The target is an archaeal DUF835 domain-containing protein, or possibly one domain of it. The site in question spans helices, a short strand and the neighbouring loops, and the binder is a 115-residue nanobody. All structures and binding effects described here are computed predictions, not experimental measurements.

Target sequence: MSSLLIITPVEKLQKKINKIVSSMQNCTGIYVSLNKTQKSIEETLKKNKIKTEKIFFIDCVTSEKQKEEVLHISPRDLEKLSYAISSFIKEIKGEKFLIIDALSTLLIYNDENKVAAFVKEIADYASENNARVIAFSPSTKGEELLNKIFNFFDKVEKEEDEIKTRKKQDLIY

Starting nanobody: QLQLVESGGGLVQAGGSMRLSCAASRNVRFYIMGWHRQAPGKQRELVAKIQIAFTDYADSVKGRFTISRDNTKNTVYLQMNSLKVEDTAVYYCAAAEFSRGFDYWGQGTQVTVSS

Here is the predicted structure of the unmutated complex.
Amino acid sequence: MSSLLIITPVEKLQKKINKIVSSMQNCTGIYVSLNKTQKSIEETLKKNKIKTEKIFFIDCVTSEKQKEEVLHISPRDLEKLSYAISSFIKEIKGEKFLIIDALSTLLIYNDENKVAAFVKEIADYASENNARVIAFSPSTKGEELLNKIFNFFDKVEKEEDEIKTRKKQDLIY
Amino acid sequence: QLQLVESGGGLVQAGGSMRLSCAASRNVRFYIMGWHRQAPGKQRELVAKIQIAFTDYADSVKGRFTISRDNTKNTVYLQMNSLKVEDTAVYYCAAAEFSRGFDYWGQGTQVTVSS
């Protein structure tokens, strides 16, 4: 299936996520939450009238003390994260989608080469297993990572502020 | 509505083994399925959970207990090895639909570990 990297200003990120998820409500989803807790994401989607009943969350934010009802995976543990994603993709029948929100957060915890290898592994596995990957990255972070990974995606969409983003991001996507 | 029925509890000597079963009334493949326990006078605690192939355990039971499931039978298991007197409790099967909290509970099964 197709894979999509979306690079957008941070203030527009959630609106873009909402639009993409809304368009795929008939498919089962896997949502890797790296910026917000699962609870926060569910509340935001519900406010925008987006159903979450077909979305499995991998919560990389919720603290260990409060994770009994979520699948929590440390953002430091890319092997465990890759295993969890692959397990969901393997077990879900038919069309499915994977949201990664957002790739740049992994750089806080991991070096760029490890993150790039993780992205390649997930994109390859998803392509082989009828899963659409939509990865999000804010336009002002992770430029070196984005240069390493853009070729792993079938399509790269870059949303810019015409005035602000021309200075820095003309070269990247 | 999802119904959960536990079985397999009973009396066992310390050091022994026991397997608990939780039969679900419908497919729970994608639920977070958990085993909780409550000893007399104590708060209920999560012992083990499974979602898809992903498992997690309380520190007190790691290496001794194993959660598993058989999707063809809609059944979740808890294999308990090297049992200790401290493991004496009522064990409950619970399910969280799409990560929304454990809203479905069985009636519980007593496990008693004698010295």

Residues are numbered sequentially along each chain, not by an antibody scheme. At the start, the nanobody's CDR2 loop lies against the target's Leu71 and the helix carrying Lys80, Tyr83 and Phe88. CDR1 and CDR3 both reach the target's strand at Phe56 and an acidic loop at Glu69. Each variant is compared with the parent sequence, meaning the best design so far.

With F54L, is predicted binding to the target tightened or loosened?

Result: Tightened, by the look of the model. In CDR2, Phe54 rests against the target's Leu71, Ile73, Lys80 and Tyr83. Leucine keeps Leu71 and Tyr83, gives up the other two and reaches Ala84. A smaller hydrophobic side chain may fit more comfortably against this helix. The variant becomes the parent sequence.

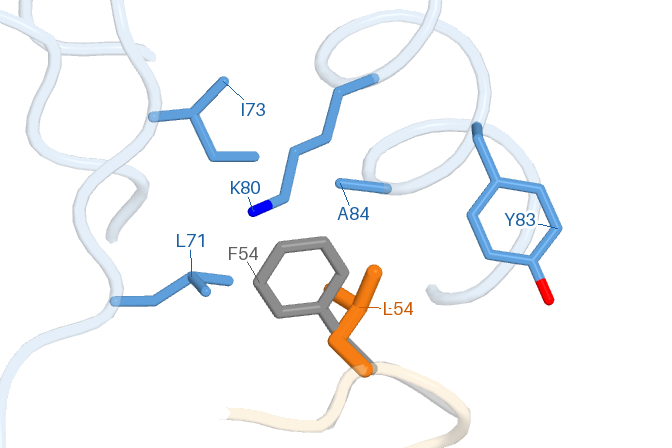
F54L, with the old side chain in gray, the new one in orange and the target's Leu71, Ile73, Lys80, Tyr83 and Ala84 in blue. Only one of the repeated predictions is pictured each time, with dashes for its possible hydrogen bonds; some don't hold up in repeat predictions, and the text doesn't count them.

Should the variant carrying F98H and S99N be expected to bind worse than the parent sequence?

Result: No, it is predicted to bind better. In CDR3, Phe98 leans on the target's Glu53 and Phe56. Histidine stays against Phe56 and adds hydrogen bonds to the backbone of Glu53 and Ile55. Next door, Ser99 only grazes the target, whereas asparagine hydrogen-bonds to its Gln38 and Thr52 backbone and sits against Glu42 and Phe57. Both replacements are carried forward, though this comparison cannot divide the credit.

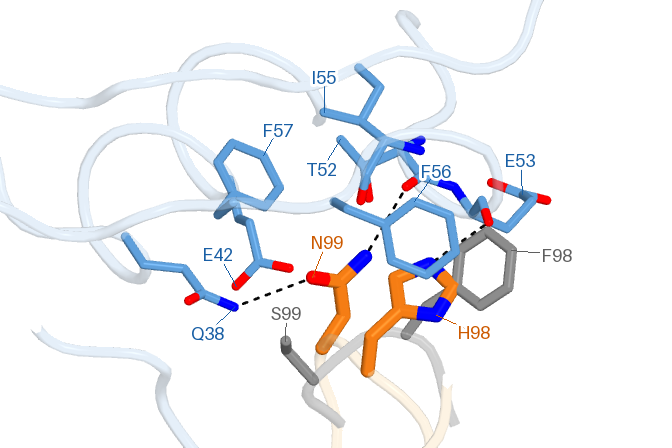
F98H and S99N among the target's Gln38, Glu42, Thr52, Glu53, Ile55, Phe56 and Phe57.

Is modelled binding impaired by H98F?

Result: Yes, it is predicted to suffer. The restored phenylalanine lies along the target from Glu53 to Phe56, but its ring cannot make histidine's hydrogen bonds to the backbone. That suggests the polar ring contributes in its own right, and His98 stays.

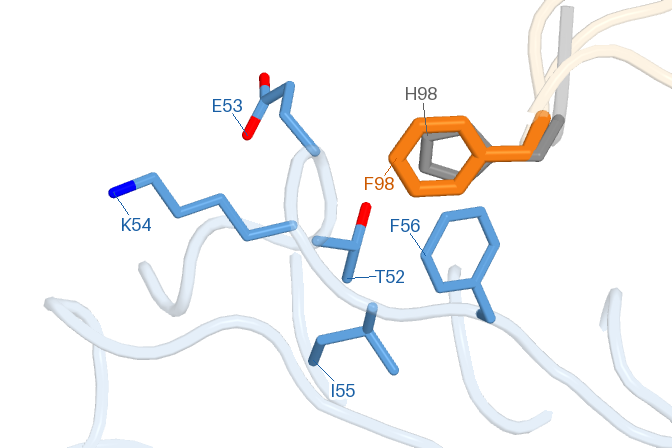
H98F beside the target's Glu53, Lys54, Ile55 and Phe56.

What is the call on H98W: keep, cut or indifferent?

Result: Cut; predicted binding worsens. Tryptophan holds on to the target's Phe56 but loses the backbone hydrogen bonds to Glu53 and Ile55. The binder's Asn99 also loses its bond to the target's Gln38. Tryptophan does have a hydrogen-bond donor, but the bulky ring probably cannot position it here.

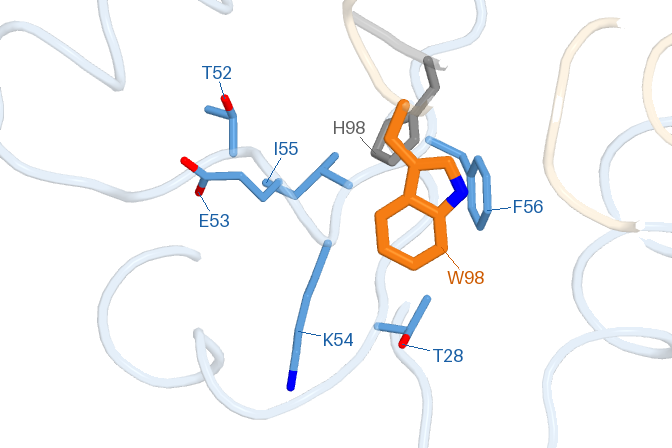
H98W with the target's Thr28 and the stretch from Thr52 to Phe56.

Does F30S tighten or loosen the modelled hold on the target?

Result: It loosens the predicted hold by a wide margin. Phe30 in CDR1 spans the target's Phe56, Glu91 and Ile92, linking the strand to the end of the helix. Serine retains only Phe56. Such a small, polar side chain likely leaves this largely hydrophobic patch poorly covered, so the parent sequence keeps Phe30.

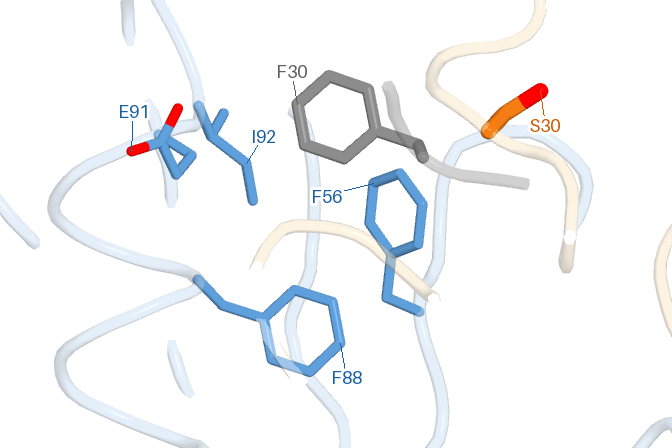
F30S facing the target's Phe56, Phe88, Glu91 and Ile92.

Is the N99V variant expected to bind less well than the parent sequence?

Result: Yes, it is predicted to be weaker. Valine still touches the target's Glu42, but asparagine's hydrogen bonds to Gln38 and the Thr52 backbone disappear, along with its contact with Phe57. The two side chains are similar in size, which points to the polar amide as the useful feature. Asn99 remains.

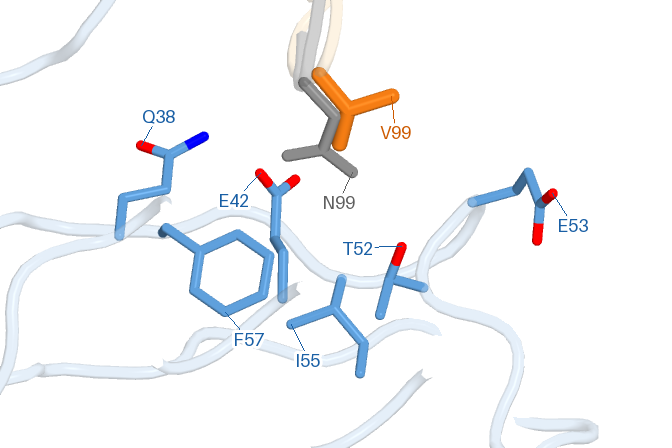
N99V near the target's Gln38, Glu42, Thr52 and Phe57.

Do Q51I and N99S together impair predicted binding?

Result: Yes, in the model they do. In CDR2, Gln51 touches the target's Phe88, and isoleucine adds Leu71. In CDR3, serine trades Asn99's network for a hydrogen bond to the target's Glu42. The loss at position 99 plausibly outweighs any gain at 51, although the replacements are not separated here. Neither is carried forward from this variant.

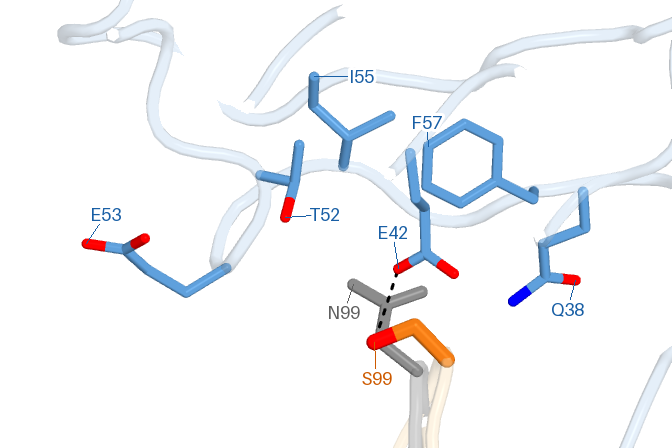
N99S, from the variant with Q51I, near the target's Gln38, Glu42, Thr52 and Phe57.

Keep, cut or indifferent: what about Q51I, L54V and N99S combined?

Result: Cut; computed binding declines. Ile51 now meets the target's Phe56, Leu71 and Phe88, and Val54 exchanges the Tyr83 contact for Phe88. The binder's Asp56 gains a salt bridge to the target's Lys80.

Against that, Ser99 keeps only the hydrogen bond to the target's Gln38, and the binder's Arg100 comes close to the target's Lys46, a like charge. The binder's Phe30 and Ala53 also lose touch with Glu91 and Tyr83, respectively. No single replacement can take the blame, and the parent sequence stands.

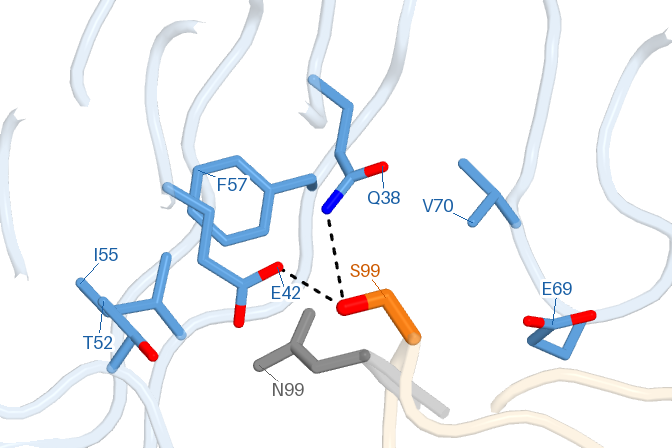
N99S, from the variant with Q51I and L54V, among the target's Gln38, Glu42, Phe57, Glu69 and Val70.

With Q51I, L54V and H98F, is predicted binding tightened or loosened?

Result: Tightened, according to the model. Ile51 lies against the target's Leu71 as well as Phe88, and Val54 keeps Leu71 and Ala84 while letting go of Tyr83. The salt bridge from the binder's Asp56 to the target's Lys80 appears again. Phe98 touches the target's Phe56 without histidine's hydrogen bonds.

Since H98F alone is unfavourable, the gain probably comes from the CDR2 pair, this time with Asn99 intact. A losing combination can evidently contain useful parts. All three replacements enter the parent sequence.

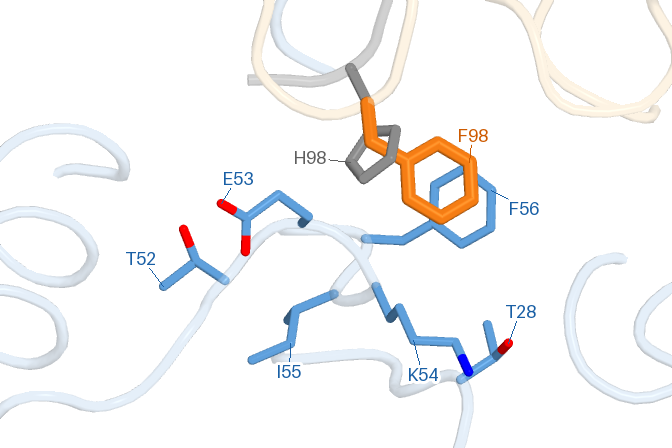
H98F, from the variant with Q51I and L54V, beside the target's Thr28 and Thr52 through Phe56.

Should we expect the T55Q variant to bind worse than this parent sequence?

Result: Yes, it is predicted to bind far worse. Threonine and glutamine at this CDR2 position both merely brush the target's Lys80. Elsewhere, the binder's Val54 gains contact with Tyr83 and its Arg29 loses contact with Glu91. These shifts do not explain so large a drop. Thr55, which stays, may help shape the loop.

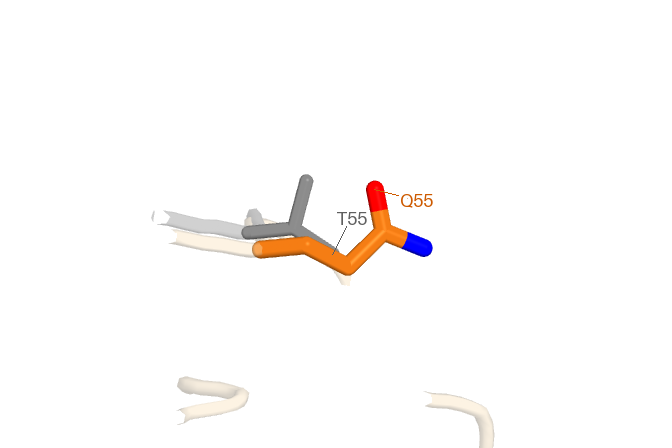
T55Q, with no target residue near enough to be drawn.

Does I32Y impair binding in the model?

Result: Yes, predicted binding weakens. Ile32 in CDR1 sits against the target's Glu69, and tyrosine keeps that contact while reaching Phe56. Further contacts form with the target's Lys67 and Glu69, while the binder's Arg29 slips off Glu91. The larger ring may force an unfavourable adjustment, but the contacts give no clear explanation. Ile32 is retained.

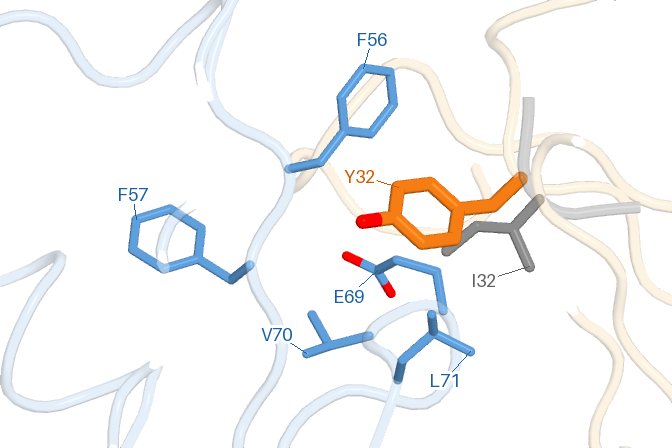
I32Y among the target's Phe56, Phe57, Glu69, Val70 and Leu71.

Is F98K one to keep, one to cut, or a matter of indifference?

Result: Keep; predicted binding improves. Where Phe98 touches only the target's Phe56, lysine lies along Ile55 and Phe56 and hydrogen-bonds to the Glu53 backbone. Its carbon chain offers a nonpolar surface and its tip a donor, echoing the combination that seems to serve histidine here. Lys98 joins the parent sequence.

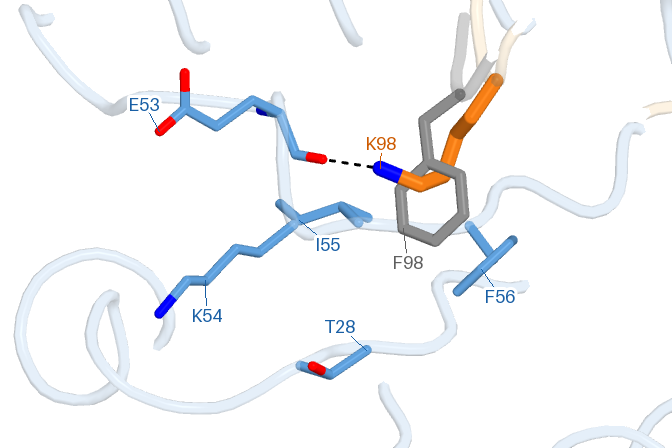
F98K alongside the target's Glu53, Lys54, Ile55 and Phe56.

Does F102H make the modelled binding tighter or looser?

Result: Much looser, the model predicts. Phe102 in CDR3 rests on the target's Glu68 and Glu69, whereas histidine finds no lasting contact. The binder's Lys49 also loses its hydrogen bond to the Glu68 backbone, and its Arg29 and Asn99 lose packing contacts. Although this target loop is acidic, its carbon atoms may be best served by a nonpolar ring. Phe102 stays.

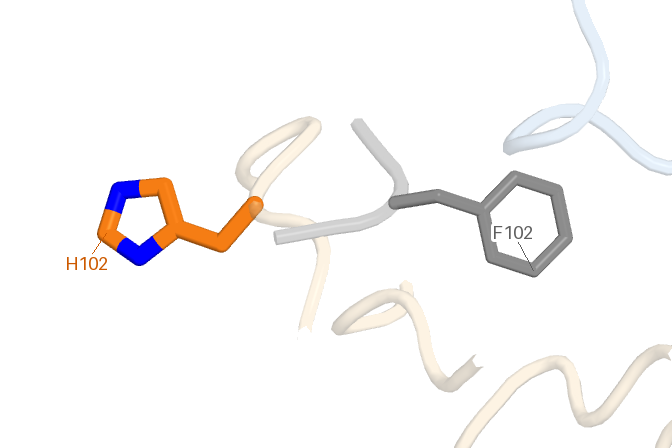
F102H, with the old binder laid onto the new pose and no target residue close enough to be drawn.

Would a variant with A53L and T55E be expected to bind worse than the parent sequence?

Result: Yes, the prediction is for weaker binding. In CDR2, Ala53 nestles against the target's Tyr83, while leucine meets Ser87 and Glu91 instead. In this parent sequence, the backbone of Thr55 hydrogen-bonds to the target's Lys80, which Glu55 scarcely reaches despite its opposite charge. The binder's Arg29 and Phe30 also stop packing against Glu91. Either replacement could be responsible, and both are dropped.

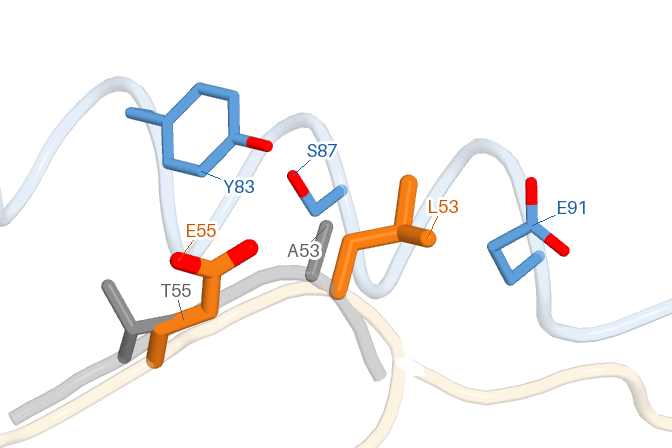
A53L and T55E with the target's Tyr83, Ser87 and Glu91.

Is predicted binding impaired by A53G?

Result: Yes, severely so in the model. Without alanine's methyl group, position 53 makes only glancing contact with the target's Tyr83, and a new contact there from the binder's Val54 does not compensate. Glycine may also make CDR2 more flexible. The parent sequence keeps Ala53.

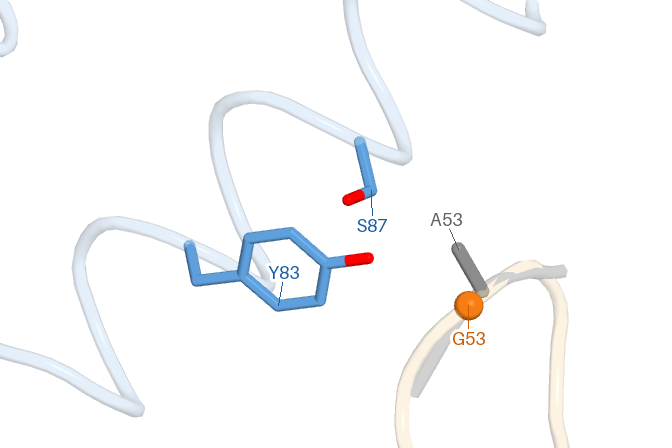
A53G next to the target's Tyr83 and Ser87.

The best design overall is the variant that introduces Lys98. It differs from the start by Q51I, F54V, F98K and S99N, is predicted to bind far better, and has a confidently modelled interface.

Final nanobody: QLQLVESGGGLVQAGGSMRLSCAASRNVRFYIMGWHRQAPGKQRELVAKIIIAVTDYADSVKGRFTISRDNTKNTVYLQMNSLKVEDTAVYYCAAAEKNRGFDYWGQGTQVTVSS

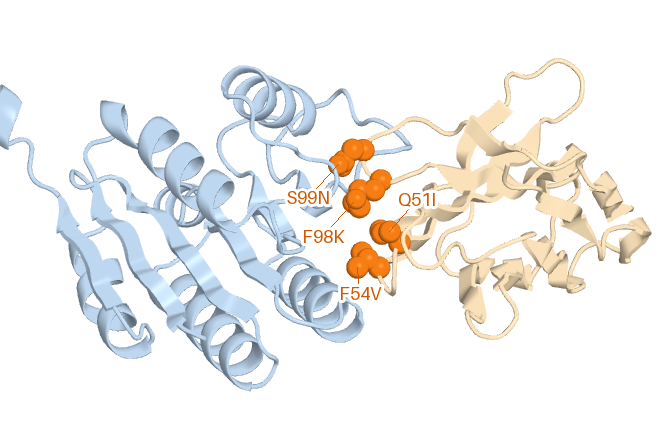
The whole final complex, with the target in pale blue, the binder in pale orange and the side chains that differ from the start as orange spheres.

For this target, the predictions favour a hydrophobic centre with well-placed polar groups around it. The binder's Phe30 covers the target's Phe56 and Ile92, and its Phe102 rests on Glu68 and Glu69. In CDR2, the aliphatic set of Ile51, Ile52, Ala53 and Val54 fits against the target's Leu71 and the helix from Tyr83 to Glu91. Salt bridges flank this patch, from the binder's Asp56 to Lys80 and from its Arg29 to Glu91.

The target's exposed backbone appears to reward hydrogen bonds. Position 98 does best with a side chain that both packs and donates, such as lysine or histidine. Position 99 favours asparagine, which reaches the target's Gln38 and the backbone of Thr52 and Ile55, while the binder's Lys49 holds the backbone of Glu68 and Val70.

The predictions argue most strongly against serine at 30, histidine at 102, glycine at 53 and glutamine at 55, where threonine matters more than its contacts suggest. They also discourage giving up the amide at 99 or adding bulk with tyrosine at 32 or tryptophan at 98.